A binder for the plant transcription and mRNA export factor ENY2 faces a problem of mixed chemistry. The site is largely helical, and its leucines, isoleucines and valines lie among lysines and arginines. A partner has to cover the greasy patches while leaving those charges in contact with water or suitable polar groups.

Target sequence: MKTSINRPPTPDAEEDQDHQPTLQEIINIKMIESGEKERLKELLRERLIECGWRDEMKALCRAFARKKGRNNVTVDDLVQVITPKGRASVPDSVKAELLQRIRTFLTSVSI

Starting design, a 64-residue minibinder: MEEILSKENIRNIASGFLVYIPLEPIYDFAEEIGLMDEKTRKRMERFFKAAEEFGFEEVLKIQQ

Predicted structure:
Amino acid sequence: MKTSINRPPTPDAEEDQDHQPTLQEIINIKMIESGEKERLKELLRERLIECGWRDEMKALCRAFARKKGRNNVTVDDLVQVITPKGRASVPDSVKAELLQRIRTFLTSVSI
Amino acid sequence: MEEILSKENIRNIASGFLVYIPLEPIYDFAEEIGLMDEKTRKRMERFFKAAEEFGFEEVLKIQQ
């Protein structure tokens, strides 16, 4: 039974569907336990600093705060407005590297 | 097994990282200019904890 390895207790009686969220939960736990989730976050952080994305993100935040007025801006405003811009501006090369690392990890786990 | 390695599954996992990563410079900026209070930090902690417990697909729903 290959599904019994390090699997967290799944709430079998929950109202949620049993298919996609259960698989996602298993993958998430395996990424955490192996350290791969942290390694991928570190990889992304490094790549995005190297290409100037992090500096651009802060510039976007500064411009928004100046436009709205520092006394009127909230963290929620920043998250709602800036997160999609940051997500859209991640270079394709960084995305490709992330996808390849995820594929490699999933291959190692499903064997 | 095909579901695990599907292009859709891999993209969903990647999308979670791409939602998660912009929050770091945003919160760093918010801290820098004094916007981070106790209430905001607690909400941020709940958001990151949800990503750890439920995976990135649930994080994407929260961003909506």

All structures and binding outcomes here are computed, with no affinity measurements behind them. Every replacement is in the binder, and each mutant is compared with the parent sequence, meaning the best design so far.

## Mutant 1: Leu5 and the first helix

Q: Binder Leu5 rests on target Leu106 and Thr107, and binder Leu23 on target Val79, while positions 11 and 30 only graze the target. What do L5A, R11V, L23F and A30R do?

A: They bring a large predicted loss. Ala5 gives up target Thr107, and the new Arg30 finds no steady partner. Less hydrophobic cover and a charge near a greasy patch may both contribute.

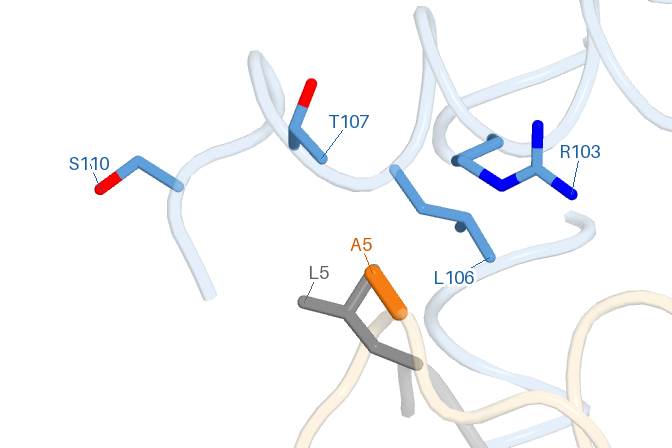
L5A near target Leu106 and Thr107, with the old side chain gray, the new one orange and target residues blue. These views use one predicted model apiece and draw its polar contacts as dashes; only those that persist from model to model count as bonds in the text.

## Mutant 2: Asp28 and Ile33

Q: Binder Asp28 pairs with target Arg54, and binder Ile33 contacts target Arg70; positions 30 and 63 hardly make contact. How do D28E, A30I, I33L and Q63M fare?

A: Predicted binding is essentially unchanged. The longer Glu28 also reaches target Lys58, and Ile30 and Met63 add packing, but contacts elsewhere disappear, perhaps offsetting these.

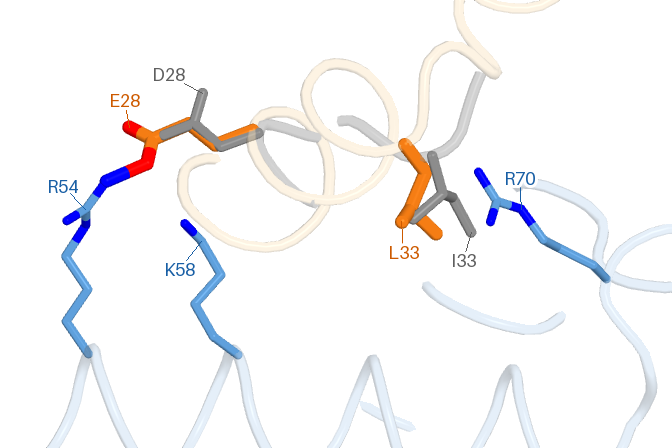
D28E and I33L with target Arg54, Lys58 and Arg70.

## Mutant 3: Leu23 and Tyr27

Q: Binder Leu23, Tyr27 and Thr40 together cover target Val75 and Val79, and binder Arg11 brushes target Leu99. What follows from R11L, L23R, Y27I and T40D?

A: Predicted affinity is lower. Leu11 gains packing, but Ile27 and Asp40 lose hold, and Arg23 brings a charge beside target Val79. The two valines probably prefer nonpolar cover.

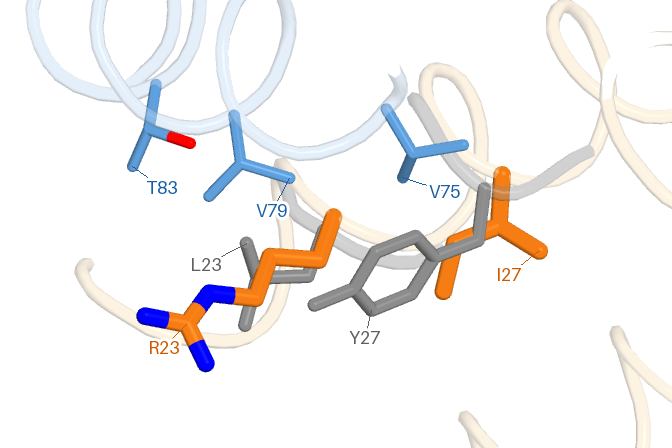
L23R and Y27I near target Val75, Val79 and Thr83.

## Mutant 4: Ile26 and two salt-bridging residues

Q: Binder Ile26 nestles against target Met57, Leu78, Val79, Ile82 and Thr83. Binder Ile33 meets target Arg70, binder Arg43 pairs with target Asp76, and binder Glu52 with target Lys37 and Lys41. What about I26V, I33V, R43T and E52K?

A: Predicted binding stays about level. Val26 keeps target Leu78, Val79 and Ile82, while the other three largely disengage. Their salt bridges may be worth little, since water competes for exposed charges.

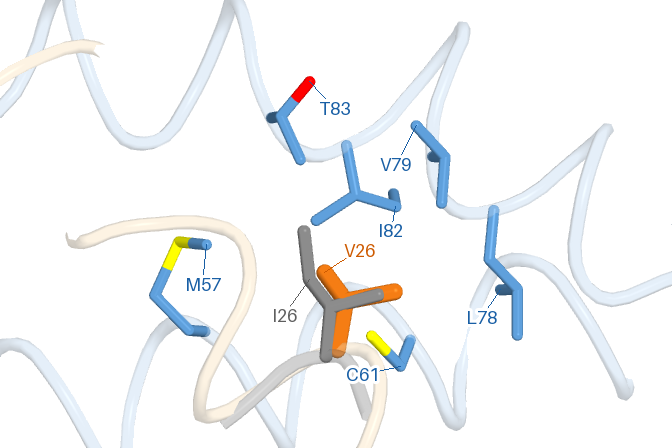
I26V among target Met57, Leu78, Val79, Ile82 and Thr83.

## Mutant 5: Phe17 and Val19

Q: Binder Phe17 fills a pocket of target Met31, Lys37, Leu40, Lys41, Leu44 and Leu98. Binder Val19, Leu23 and Gly55 lie by target Arg87, Val79 and Asn28, respectively. What happens with F17Y, V19Q, L23M and G55L?

A: The set is expected to hurt. Gln19 gains a backbone hydrogen bond with target Arg87, but Tyr17 loses target Leu98. Its hydroxyl may be costly to bury against nonpolar side chains.

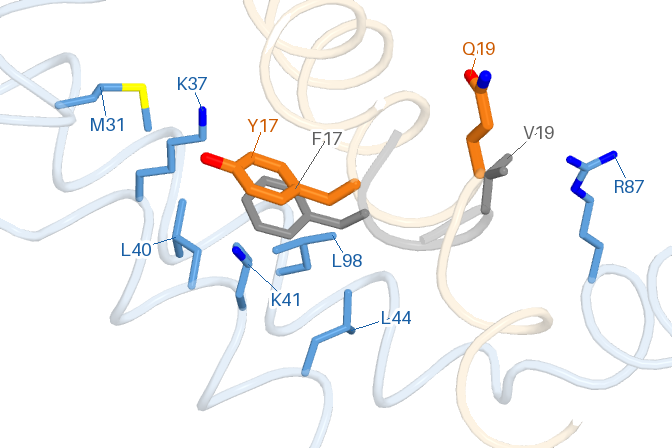
F17Y and V19Q with target Met31, Leu40, Leu44, Arg87 and Leu98.

## Mutant 6: Thr40

Q: Binder Thr40, in the second helix, leans on target Val75. Does T40N matter?

A: Predicted affinity hardly moves. Asn40 touches the same valine, suggesting that either small, neutral side chain serves.

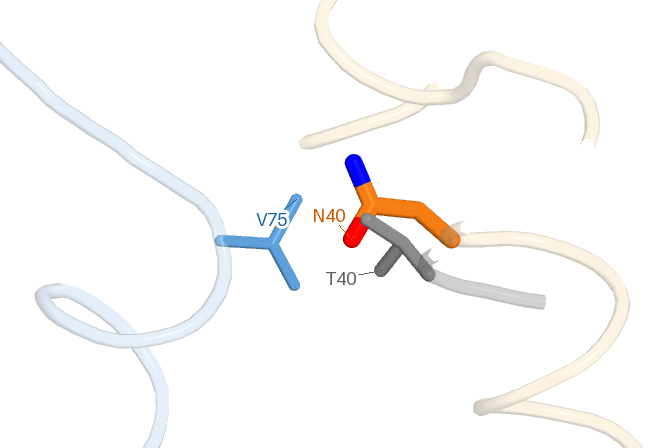
T40N beside target Val75.

## Mutant 7: Ala14 and Pro25

Q: Binder Ala14 faces target Leu98 and Leu99, and binder Pro25 faces target Trp53, Arg54 and Met57. What do A14P and P25D do?

A: Predicted binding is sharply reduced, and the binder cannot be placed with confidence. Proline may distort the helix at position 14, and aspartate may resist burial at 25.

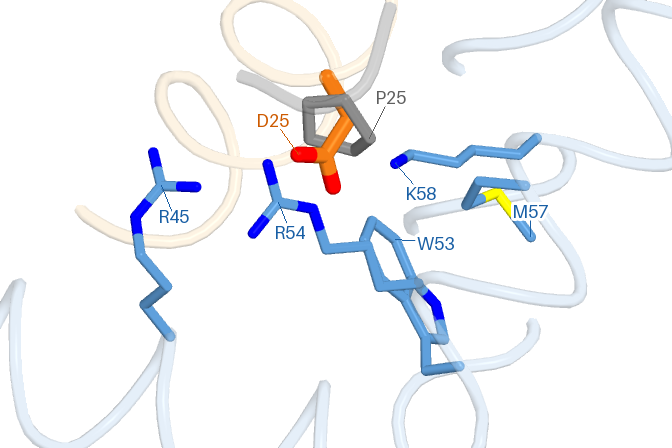
P25D near target Trp53, Arg54 and Met57.

## Mutant 8: Ala14, Phe17 and Leu35

Q: Binder Ala14 and Phe17 share target Leu98, binder Leu35 touches target Val73, and binder Leu60 skims target Arg87. How do A14R, F17R, L35Y and L60V fare?

A: The predicted loss is large, with no reliable binding arrangement. A plausible cause is two arginines pointing into a greasy region bordered by lysines.

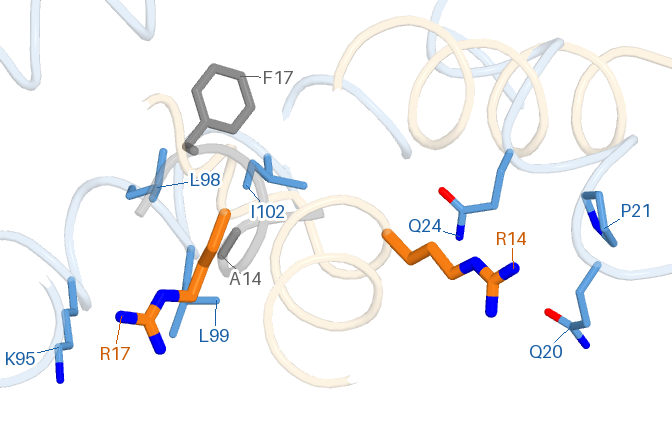
F17R and A14R laid onto the parent's pose, with target Lys95, Leu98, Leu99 and Ile102.

## Mutant 9: Asn9, Ala14 and Phe17

Q: Binder Asn9 hydrogen-bonds to target Gln24, and binder Gly55 lies near target Asn28. With binder Ala14 and Phe17 against target Leu98, what comes of N9S, A14G, F17R and G55A?

A: Predicted affinity is far lower. The binder shifts, and none of the new residues holds a steady contact. Arginine is probably a poor filler for the ring's pocket, and glycine may loosen the helix.

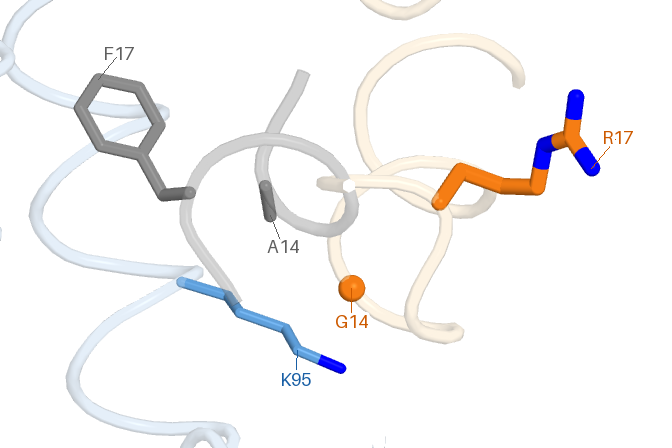
F17R and A14G near target Lys95, with the old binder laid onto the new pose.

## Mutant 10: Ile21

Q: Binder Ile21 sits against target Leu44 and Trp53. What does I21M do?

A: Predicted binding is about the same. Flexible Met21 keeps target Leu44 and trades Trp53 for Arg45 and Leu48, apparently an even exchange.

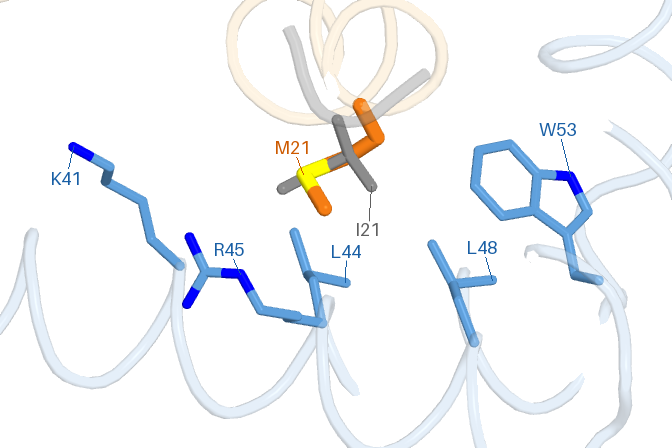
I21M among target Leu44, Arg45, Leu48 and Trp53.

## Mutant 11: Ser15 and Glu24

Q: Binder Ser15 only brushes target Arg87, while binder Glu24 forms a salt bridge with target Arg45. What is the effect of S15D and E24G?

A: There is no clear predicted change. Neither new residue holds the target, so this salt bridge also looks dispensable.

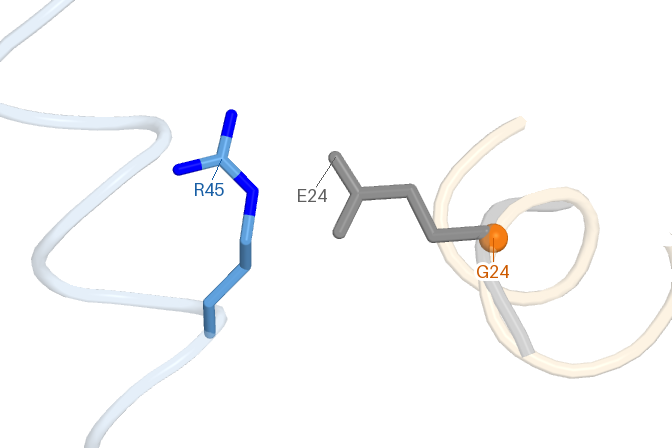
E24G beside target Arg45.

## Mutant 12: Glu53

Q: Binder Glu53 makes glancing contact with target Asn28. How does E53V fare?

A: Predicted affinity holds steady. Val53 merely grazes target Asn28 and Ile32, probably too lightly to count.

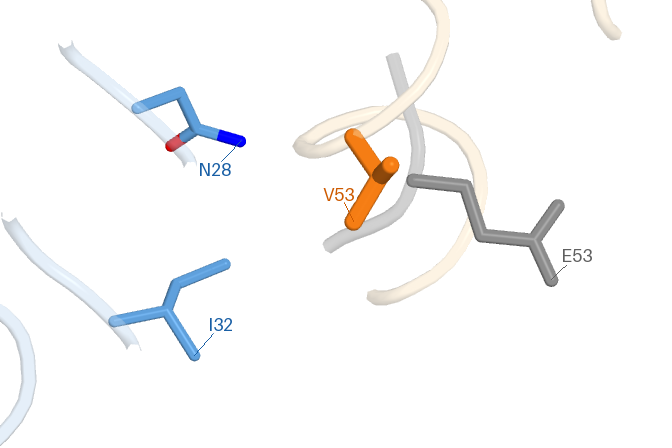
E53V near target Asn28 and Ile32.

## Mutant 13: Ala14 and the loops

Q: Binder Leu5, Ala14, Leu35 and Met36 touch target Leu106, Leu99, Val73 and Val75, respectively. What do L5Y, A14F, L35M and M36Y produce?

A: A predicted loss. Phe14 adds target Lys95, but nearby binder Ile10 loses target Leu99 and Ile102, so the ring may be crowding its neighbors. Met35 picks up target Val75 as Tyr36 releases it.

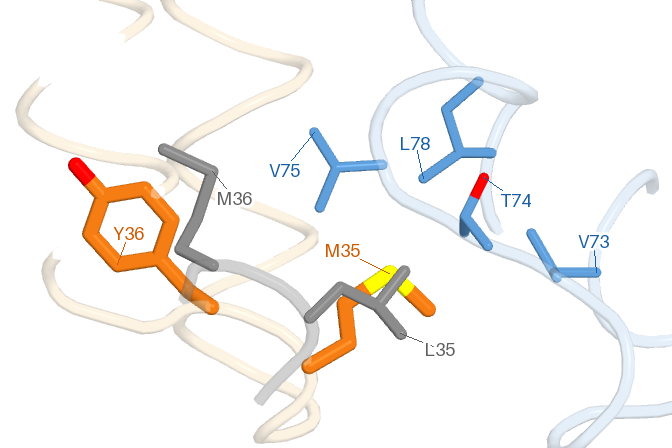
L35M and M36Y near target Val73 and Val75.

## Mutant 14: Pro25

Q: Binder Pro25 lies within the first helix, against target Trp53, Arg54 and Met57. What does P25V do?

A: Predicted binding is improved, and P25V enters the parent sequence. Val25 keeps those contacts and adds target Lys58, which binder Asp28 and Phe29 now also engage. Valine probably suits because it restores a backbone NH to the helix while staying nonpolar, unlike the earlier aspartate.

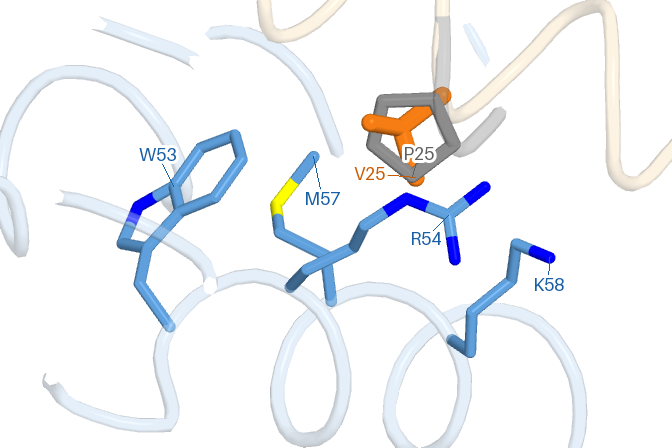
P25V with target Trp53, Arg54, Met57 and Lys58.

## Mutant 15: Phe17 and Glu52

Q: Binder Phe17 and Ile26 occupy their hydrophobic pockets, binder Glu52 pairs with target Lys37 and Lys41, and binder Asn12 has no steady partner. What about N12T, F17V, I26V and E52W?

A: Together they are expected to hurt. Trp52 swaps salt bridges for packing, and Val17 reaches only target Leu40 and Leu44. Since I26V was tolerated before, the underfilled pocket at 17 is a likelier cause.

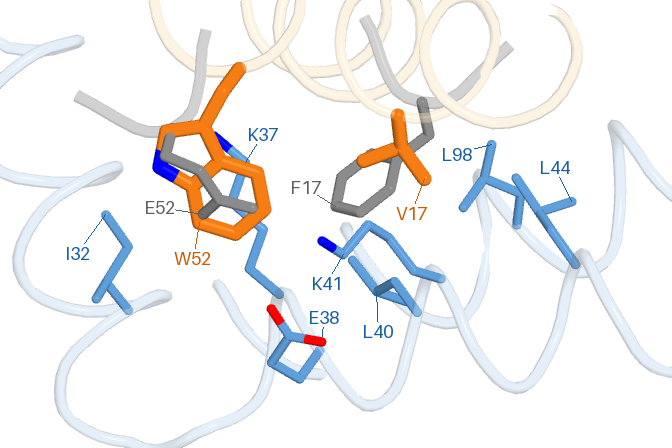
F17V and E52W with target Ile32, Lys37, Leu40, Lys41 and Leu44.

## Mutant 16: Val19 and Met36

Q: Binder Val19 rests on target Arg87, and binder Met36 now scarcely reaches target Val75. What happens with V19T and M36W?

A: The pair gives a predicted gain and joins the parent sequence. Thr19, similar to valine in shape, hydrogen-bonds to target Arg87, and binder Ser15 gains a backbone hydrogen bond there too. That polar match may help, but Trp36, despite having no steady target contact, could act through the binder's fold.

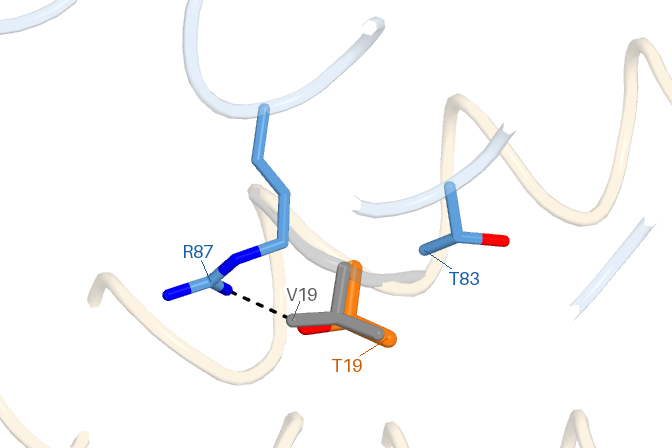
V19T with target Thr83 and Arg87.

## Mutant 17: Ile21 and the later helices

Q: Binder Ile21 touches target Lys41, Leu44 and Trp53, and binder Glu53 grazes target Gln24. In this parent, binder Phe56 lies on target Thr83, Pro84 and Arg87, and binder Gln63 meets target Asp76 and Gln80. How do I21M, E53V, F56W and Q63L fare?

A: Predicted affinity is higher, and all four are carried forward. Met21 spans target Leu44, Arg45, Leu48 and Trp53, and Val53 meets target Glu25. Trp56 covers the same patch with a larger ring, while Leu63 adds target Val79. Broader packing may explain it, though I21M and E53V each made little difference alone in an earlier parent.

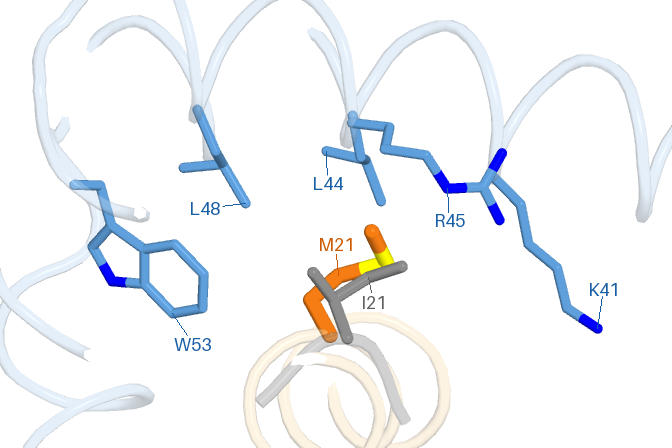
I21M with target Leu44, Arg45, Leu48 and Trp53.

## Mutant 18: Four hydrophobic positions

Q: Binder Leu5 covers target Leu106 and Thr107, and binder Phe17's pocket now includes target Ile102. Binder Leu23 and Ile26 share target Val79. What do L5F, F17Y, L23M and I26M do?

A: Predicted binding is greatly reduced. Tyr17 loses target Ile102, but the other three keep their partners. A buried hydroxyl is again a suspect, although the contacts do not explain so large a drop.

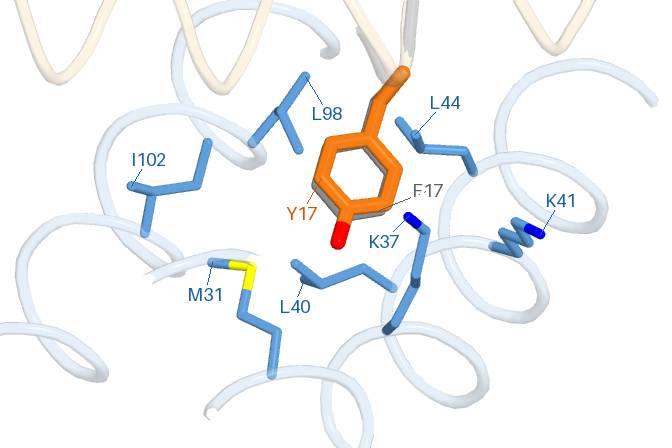
F17Y among target Met31, Leu40, Leu44, Leu98 and Ile102.

## Mutant 19: Pro22

Q: Binder Pro22 touches target Trp53, Thr83 and Gly86. What does P22A do?

A: Predicted binding is little changed, so the parent stays. Ala22 keeps target Trp53 and Thr83, suggesting that a small nonpolar side chain suffices.

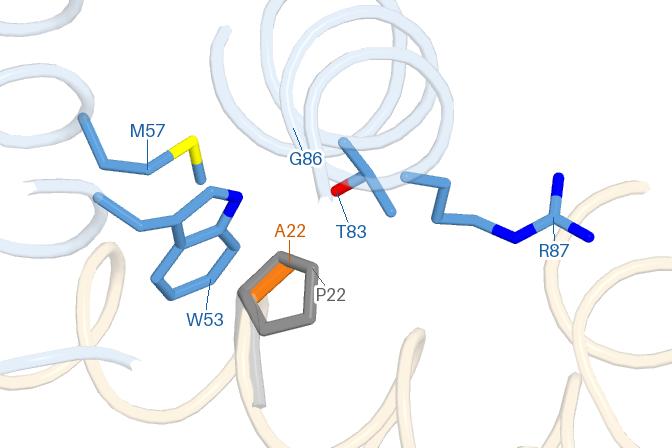
P22A near target Trp53, Thr83 and Gly86.

## What the predictions favor

The best design is mutant 17, carrying V19T, I21M, P25V, M36W, E53V, F56W and Q63L. Its interface is confidently modelled, and its predicted binding is far better than the starting design's.

Final sequence: MEEILSKENIRNIASGFLTYMPLEVIYDFAEEIGLWDEKTRKRMERFFKAAEVFGWEEVLKILQ

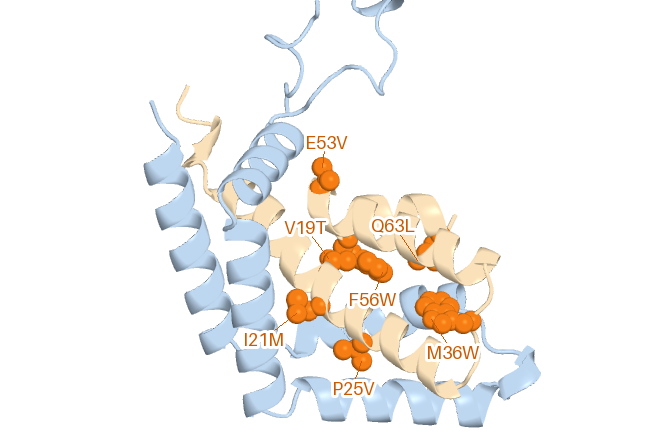
The final complex, with the target pale blue, the binder pale orange and side chains that differ from the start as orange spheres.

The predictions favor a long helix with a mostly nonpolar face: phenylalanine at binder position 17, alanine at 14, and leucine at 5 and 23. Every mutant altering these has lower predicted affinity, though always with other replacements present. Binder positions 21, 22 and 26 accept some nonpolar variation, and valine at 25 is the only replacement with a predicted gain on its own.

Around that core, the favored design offers binder Thr19 as a hydrogen-bond partner for target Arg87, and binder Trp56 and Leu63 as cover for target Pro84 and Val79. The salt bridges of binder Glu24, Arg43 and Glu52 appear negotiable. The things to avoid are charges facing the greasy patches, a hydroxyl or a small side chain at binder position 17, and bulk, proline or glycine at 14.